Mutating a nanobody against a Nocardioides STAS domain-containing protein

The target is the STAS domain-containing protein from Nocardioides: MHFHQFTAVQHGDAVTLGGVIDELSLHELRTVLEHKVGKGALVVDLSHVEYLASIGVNELVAALRRAPSDSPVTLRAVRGSIAQVVMEMNGLPHATELTLPVEERSREVEAH

The starting nanobody, numbered sequentially, is: EVQLVESGGGLVQAGGSLRLSCVASGISSNLYAMAWYRQPPGNERDWVATILGDKTAYADSVKGRFTVSRDNAKNTLYLQMNSLEPEDTATYYCWDYMQYIWGQGTLVTVSS

Folding the sequences together gives this model.
């Protein structure tokens, strides 16, 4: 497997996650979510995540449950991406995008 | 070197059936996380179905008509397509989430 390292890129009210979410990256994921959850509405985009382990799903569930009603967390992924499918199979609420941003998909495939 | 090769496409009447095959050549993964996509003429590639371990997921437009399956002994992914409609006309591709590779595609034409 040729997976990329975990990344979290912040864009205003959004965080774009990429690479591998598993036990090795869980601390980084938790740190990002702890700094962002509860500080305004947050979109977490998982379209570029290459692997999402069950412990990562659990962390995302915890973030959804911790979010105050006035600062909700929305999980988002493009339809058919591995993260979208994993979230769907686990019953995790999320918004499904119909198309990938071509630039982001191409950069992910090419970049490494 | 790992390659994915689709086959089984062709011309079929509406209401008919086809089974597509995707054979992984070379030393590859166990086909644990695989998908079928399709690209209708002049359109973007659309997600069709995913198999992830023992679980499957389908696009709404094919649910109940298409079945994805895997035979690890033959290193082959299948897509059984029943009750075909003209809007199913497309080039069908298999995708390996773990190896990050596409097949070359097989054309399915459904005539009315």

All structures and binding outcomes here are computed predictions, and none has been measured.

1. The first mutant changes the binder's leucine 52 to valine, in CDR2, where the leucine packs against target Ile82 and Met89. Predicted binding is far weaker, and no reliable complex emerges. Valine, shorter and branched near the backbone, probably cannot fill the same hydrophobic space.

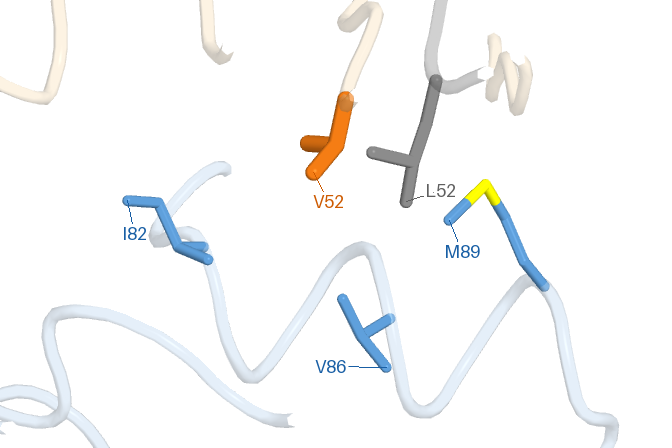
Leucine 52 to valine near target Ile82, Val86 and Met89, with the old side chain gray, the new one orange and target residues blue. Each close-up shows one of several predicted models, with close polar atoms joined by dashes; the text goes by what most predictions agree on, which may be fewer bonds.

2. In CDR3, tyrosine 97 goes to phenylalanine and tyrosine 100 to glutamine. Tyr97 hydrogen-bonds to the target's Gly80 backbone and rests on Ser81 and Ile82, while Tyr100 grazes target Arg105. The pair is computed to be highly unfavorable, leaving the binding mode uncertain. Losing the Tyr97 hydroxyl is a plausible cause, though the mutations are not separated.

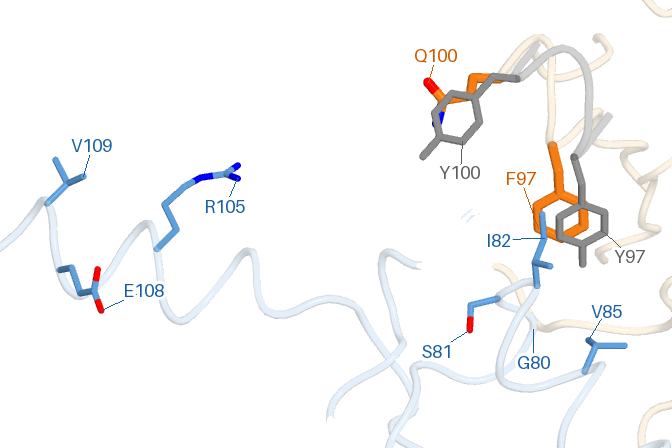
Tyrosine 97 to phenylalanine and tyrosine 100 to glutamine, with target Gly80, Ser81, Ile82 and Arg105.

3. Next come alanine 57 to leucine in CDR2 and methionine 98 to phenylalanine in CDR3. Ala57 scarcely reaches target Val85 and Met89, and Met98 lies against target Phe3. Together they are predicted to boost binding, making this the running best. Leu57 packs on the target helix at Val85 and Glu88, and Phe98 meets both Phe3 and Tyr51. Added hydrophobic contact at either site could explain the gain.

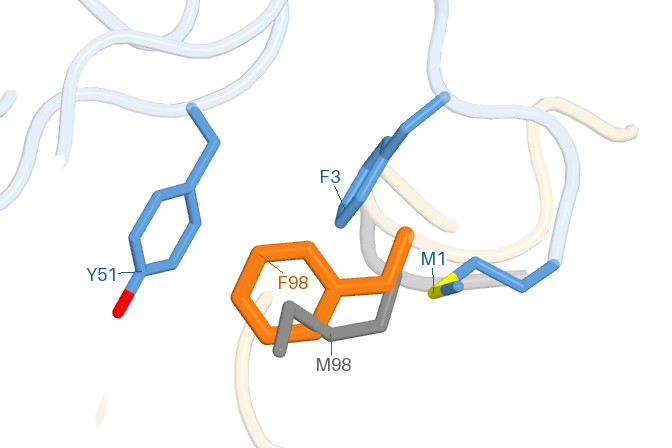
Methionine 98 to phenylalanine, with target Met1, Phe3 and Tyr51.

4. This mutant takes lysine 55 to arginine and tyrosine 58 to serine, both in CDR2. Lys55 leans on target Met89, whereas Tyr58 has no lasting contact. Predicted binding is stronger, and both mutations are carried forward. Arg55 keeps the packing and adds a hydrogen bond to the Met89 backbone. Since Ser58 also makes no steady contact, arginine is the likelier contributor.

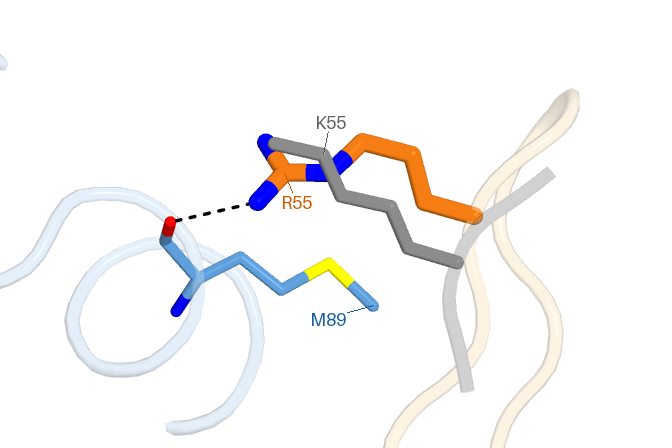
Lysine 55 to arginine, beside target Met89.

5. Now the binder's leucine 57, lying on target Val85 and Glu88, changes to threonine. The mutant underperforms the running best in silico. Thr57 touches Val85 and Met89 but loses Glu88, suggesting that a smaller, more polar side chain covers the helix less well.

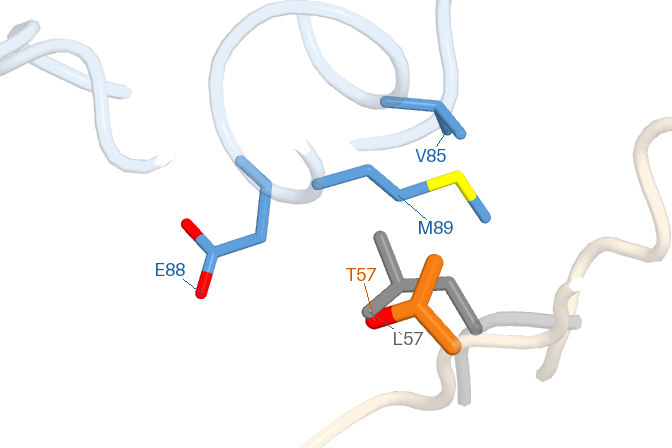
Leucine 57 to threonine, with target Val85, Glu88 and Met89.

6. We change tyrosine 100 to lysine. In the running best, this CDR3 tyrosine packs against target Glu50. The mutation is computed to be favorable and is kept. Lys100 preserves the packing and adds a salt bridge to Glu50, so the opposite charges probably account for the improvement.

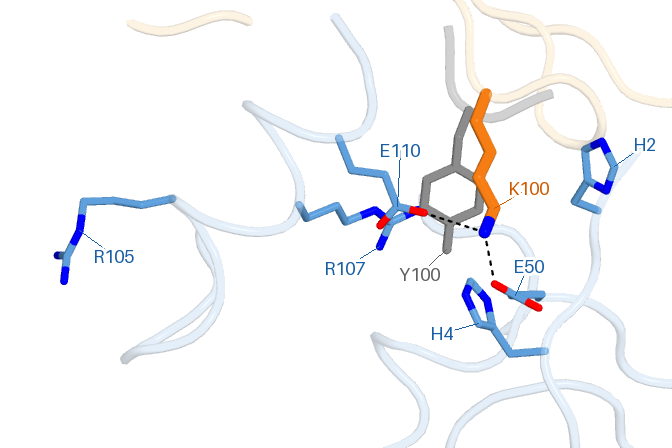
Tyrosine 100 to lysine, with target His2, His4 and Glu50.

7. Here the mutation is tyrosine 97 to asparagine, at the residue that bonds to target Gly80 and covers Ser81 and Ile82. It is predicted to diminish binding sharply. Asn97 retains only Ile82, and the nanobody shifts. Its framework Tyr37 trades a hydrogen bond to Gly80 for packing on target Leu100 and Pro101, while Leu52 loses Met89 and Phe98 loses Tyr51. Asparagine can hydrogen-bond, but is probably too short to replace tyrosine.

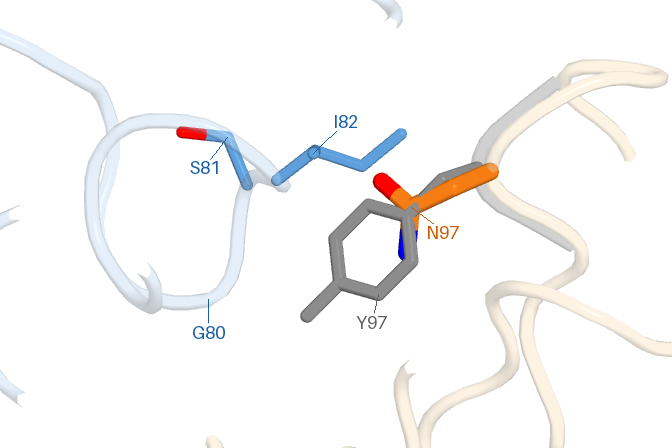
Tyrosine 97 to asparagine, with target Gly80, Ser81 and Ile82 and the earlier binder superimposed on the mutant's pose.

8. This mutant combines leucine 52 to isoleucine with tyrosine 97 to valine. Both original residues contact target Ile82, with Leu52 also on Met89 and Tyr97 on Gly80 and Ser81. Predicted binding is much weaker, with no trustworthy placement of the binder. Val97 lacks the ring and hydroxyl, and Ile52 shares the branching of the earlier valine. Either could be responsible.

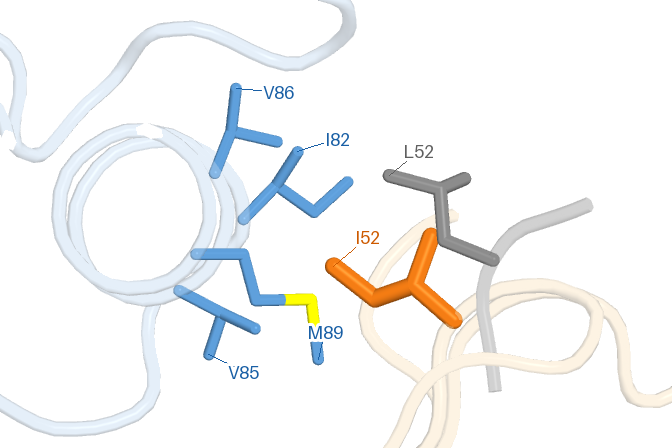
Leucine 52 to isoleucine, with target Ile82, Val85, Val86 and Met89.

9. Next, leucine 52 goes to glutamate and phenylalanine 98 to isoleucine. Leu52 spans target Ile82 and Met89, and Phe98 sits against Met1, Phe3 and Tyr51 in the running best. The combination is computed to be unfavorable. Glu52 keeps only Met89, and Ile98 merely brushes Met1 and Phe3, so both lost contacts may matter. The drop is smaller than with valine at 52, perhaps because glutamate, like leucine, is unbranched near the backbone, though the rest of the binder also differs.

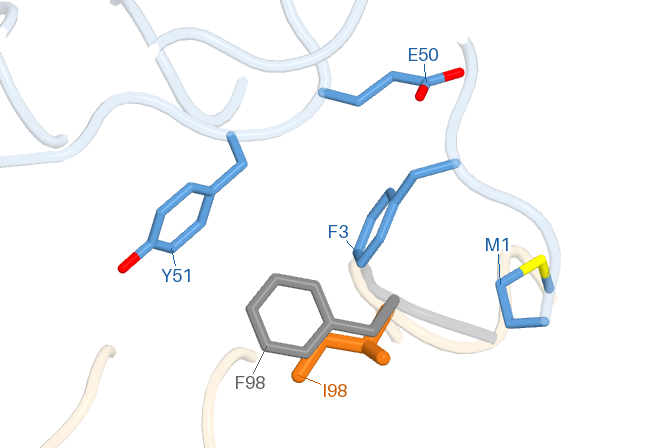
Phenylalanine 98 to isoleucine, with target Met1, Phe3 and Tyr51.

10. In CDR3 we change tryptophan 95 to tyrosine, where the tryptophan has no persistent target contact. Predicted binding is essentially unchanged, and the running best stays. Tyr95 makes no steady contact either, so the interface seems indifferent to this aromatic swap.

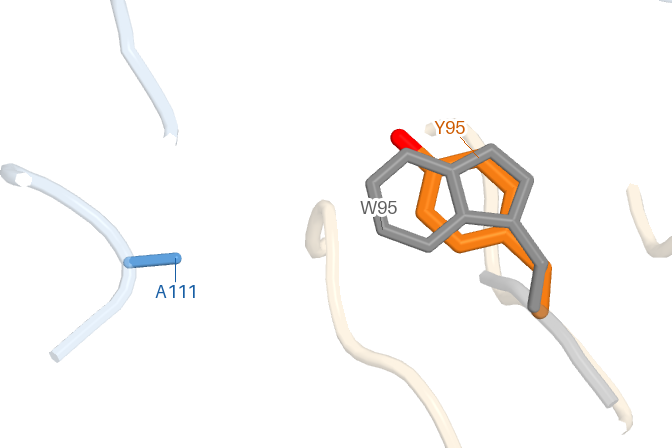
Tryptophan 95 to tyrosine, with target Ala111.

11. The mutations here are arginine 55 to threonine and tyrosine 97 to arginine. The original residues hydrogen-bond to the target backbone, at Met89 and Gly80 respectively, and both add packing. This mutant badly underperforms in silico, and its position on the target is unresolved. Threonine may be too short to reach Met89, and arginine may bring an unwelcome charge beside Ile82.

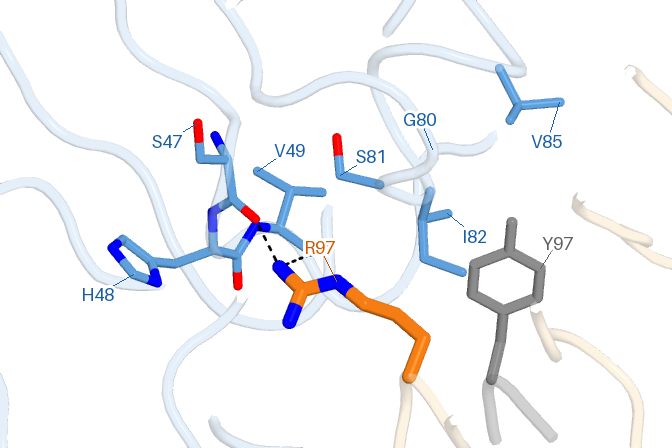
Tyrosine 97 to arginine, with target Gly80, Ser81, Ile82 and Val85.

12. Within CDR2, threonine 50 changes to histidine and leucine 57 to glutamine. Both original residues touch target Val85, and Leu57 also covers Glu88 and Met89. The pair is predicted to diminish binding greatly, and no dependable pose is found. Histidine may crowd Val85, or glutamine may be too polar for this face of the helix.

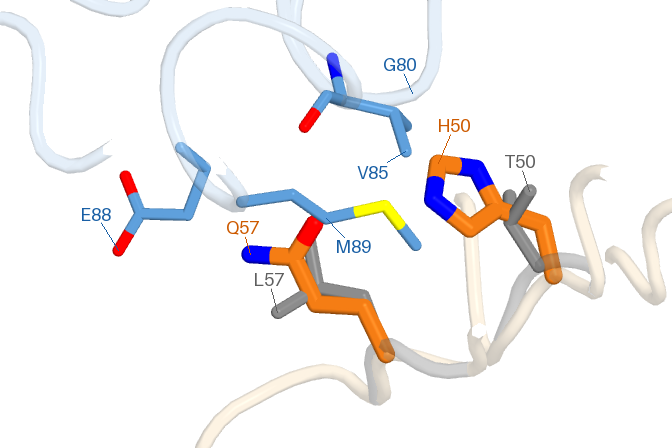
Leucine 57 to glutamine and threonine 50 to histidine, overlaid on the earlier pose with target Val85, Glu88 and Met89.

13. This mutant pairs alanine 33 to valine, in CDR1, with phenylalanine 98 to leucine. Ala33 skims target Ile82, while Phe98 contacts Met1, Phe3 and Tyr51. Predicted binding is weaker. Val33 still only skims Ile82, and Leu98 holds Phe3 alone. As with isoleucine, the likely cost is losing a ring broad enough to span both target aromatics.

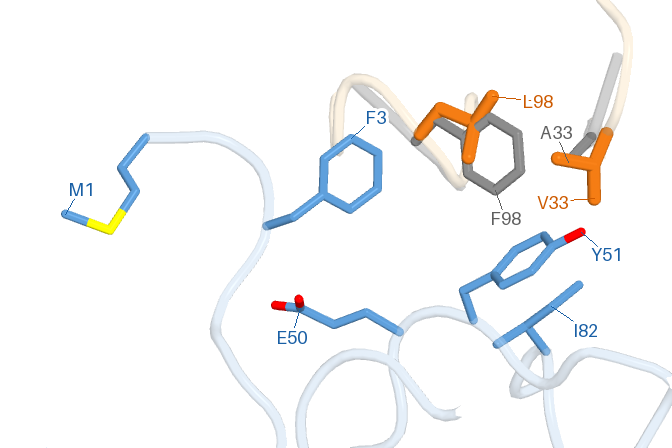
Phenylalanine 98 to leucine and alanine 33 to valine, with target Met1, Phe3, Tyr51 and Ile82.

14. We now take leucine 57 to phenylalanine and lysine 100 to aspartate. Leu57 lies along target Val85, Glu88 and Met89, and Lys100 pairs with Glu50. The result is computed to be strongly unfavorable, with no clear binding mode. Aspartate would be expected to repel Glu50, and Phe57 may be too bulky, but neither is tested alone.

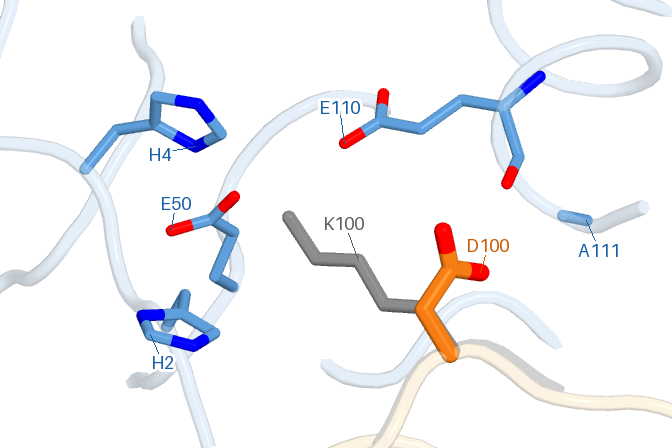
Lysine 100 to aspartate, overlaid on the earlier pose with target His2, His4 and Glu50.

15. In CDR3, glutamine 99 goes to phenylalanine and lysine 100 to asparagine. Gln99 lightly touches target Met1, and Lys100 forms the Glu50 salt bridge. Predicted binding is far weaker, and the complex cannot be modelled reliably. Asparagine cannot form that bridge, but designs with neutral Tyr100 dock without it, so its short reach or the new Phe99 may also matter.

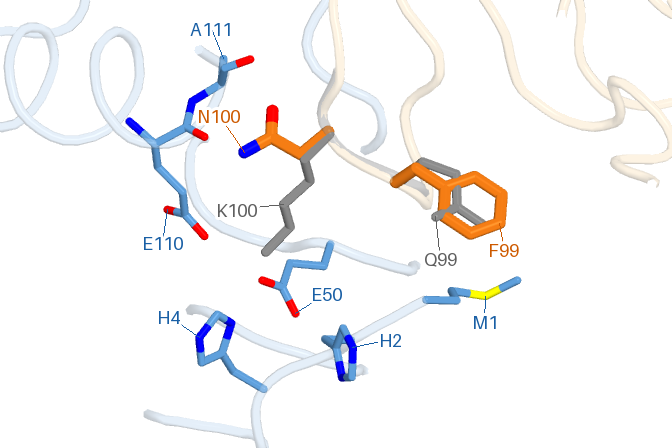
Lysine 100 to asparagine and glutamine 99 to phenylalanine, overlaid on the earlier pose with target Met1 and Glu50.

16. The next mutation is tyrosine 97 to leucine, again opposite target Gly80, Ser81 and Ile82. It underperforms in silico by a wide margin. Leu97 still packs on Ser81 and Ile82, but the Gly80 hydrogen bond is gone and the binder moves. Its Tyr37 also loses Gly80, Phe98 loses Tyr51 and Lys100 loses its packing on Glu50, while framework Tyr37 and Arg45 settle against target Leu100. Packing alone seems insufficient: tyrosine probably fixes the pose through both its ring and its hydroxyl.

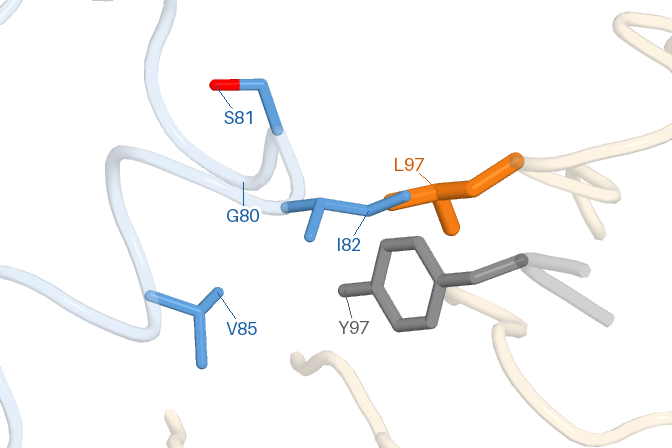
Tyrosine 97 to leucine, with target Gly80, Ser81, Ile82 and Val85.

17. This mutant changes threonine 56 to serine in CDR2 and isoleucine 101 to threonine in CDR3. Thr56 grazes target Met89, and Ile101 has no stable contact. The pair is computed to be about neutral and is not kept. Ser56 still grazes Met89 and Thr101 gains no contact, so both seem peripheral. Phe98 loses target Met1 at no evident cost.

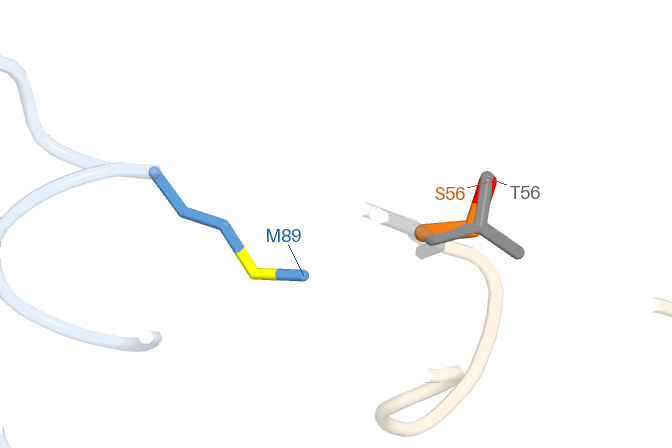
Threonine 56 to serine, beside target Met89.

The best design overall is mutant 6, which carries Arg55, Leu57, Ser58, Phe98 and Lys100. Its predicted binding is far stronger than the starting nanobody's, and its interface is modelled with confidence.

Its sequence is: EVQLVESGGGLVQAGGSLRLSCVASGISSNLYAMAWYRQPPGNERDWVATILGDRTLSADSVKGRFTVSRDNAKNTLYLQMNSLEPEDTATYYCWDYFQKIWGQGTLVTVSS

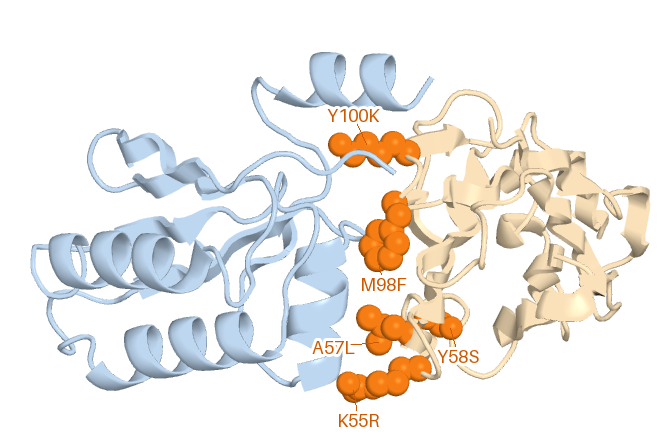
The final complex, with the target pale blue, the binder pale orange and side chains that differ from the start as orange spheres.

For this target, the predictions favor a binder that hydrogen-bonds to the Gly80 backbone and covers the hydrophobic helix face of Ile82, Val85 and Met89. The binder's Tyr97 and Tyr37 supply those bonds, while Thr50, Leu52 and Leu57 cover the helix and Arg55 bonds to the Met89 backbone. In the framework, Trp47 packs on target Arg79, Gly80 and Val85, and Asp46 forms a salt bridge with Arg79, though neither is tested by mutation. CDR3 is best served by an aromatic ring at 98, against target Phe3 and Tyr51, and a long, positive side chain at 100, facing Glu50.

The predictions argue most strongly against replacing Tyr97 or shortening Leu52 to valine, and also against a small polar residue at 57. Paired mutations further suggest avoiding aliphatic residues at 98, a bulky residue at 50 and a negative charge at 100. Positions 56, 95 and 101 appear to tolerate the substitutions tried, without predicted gain.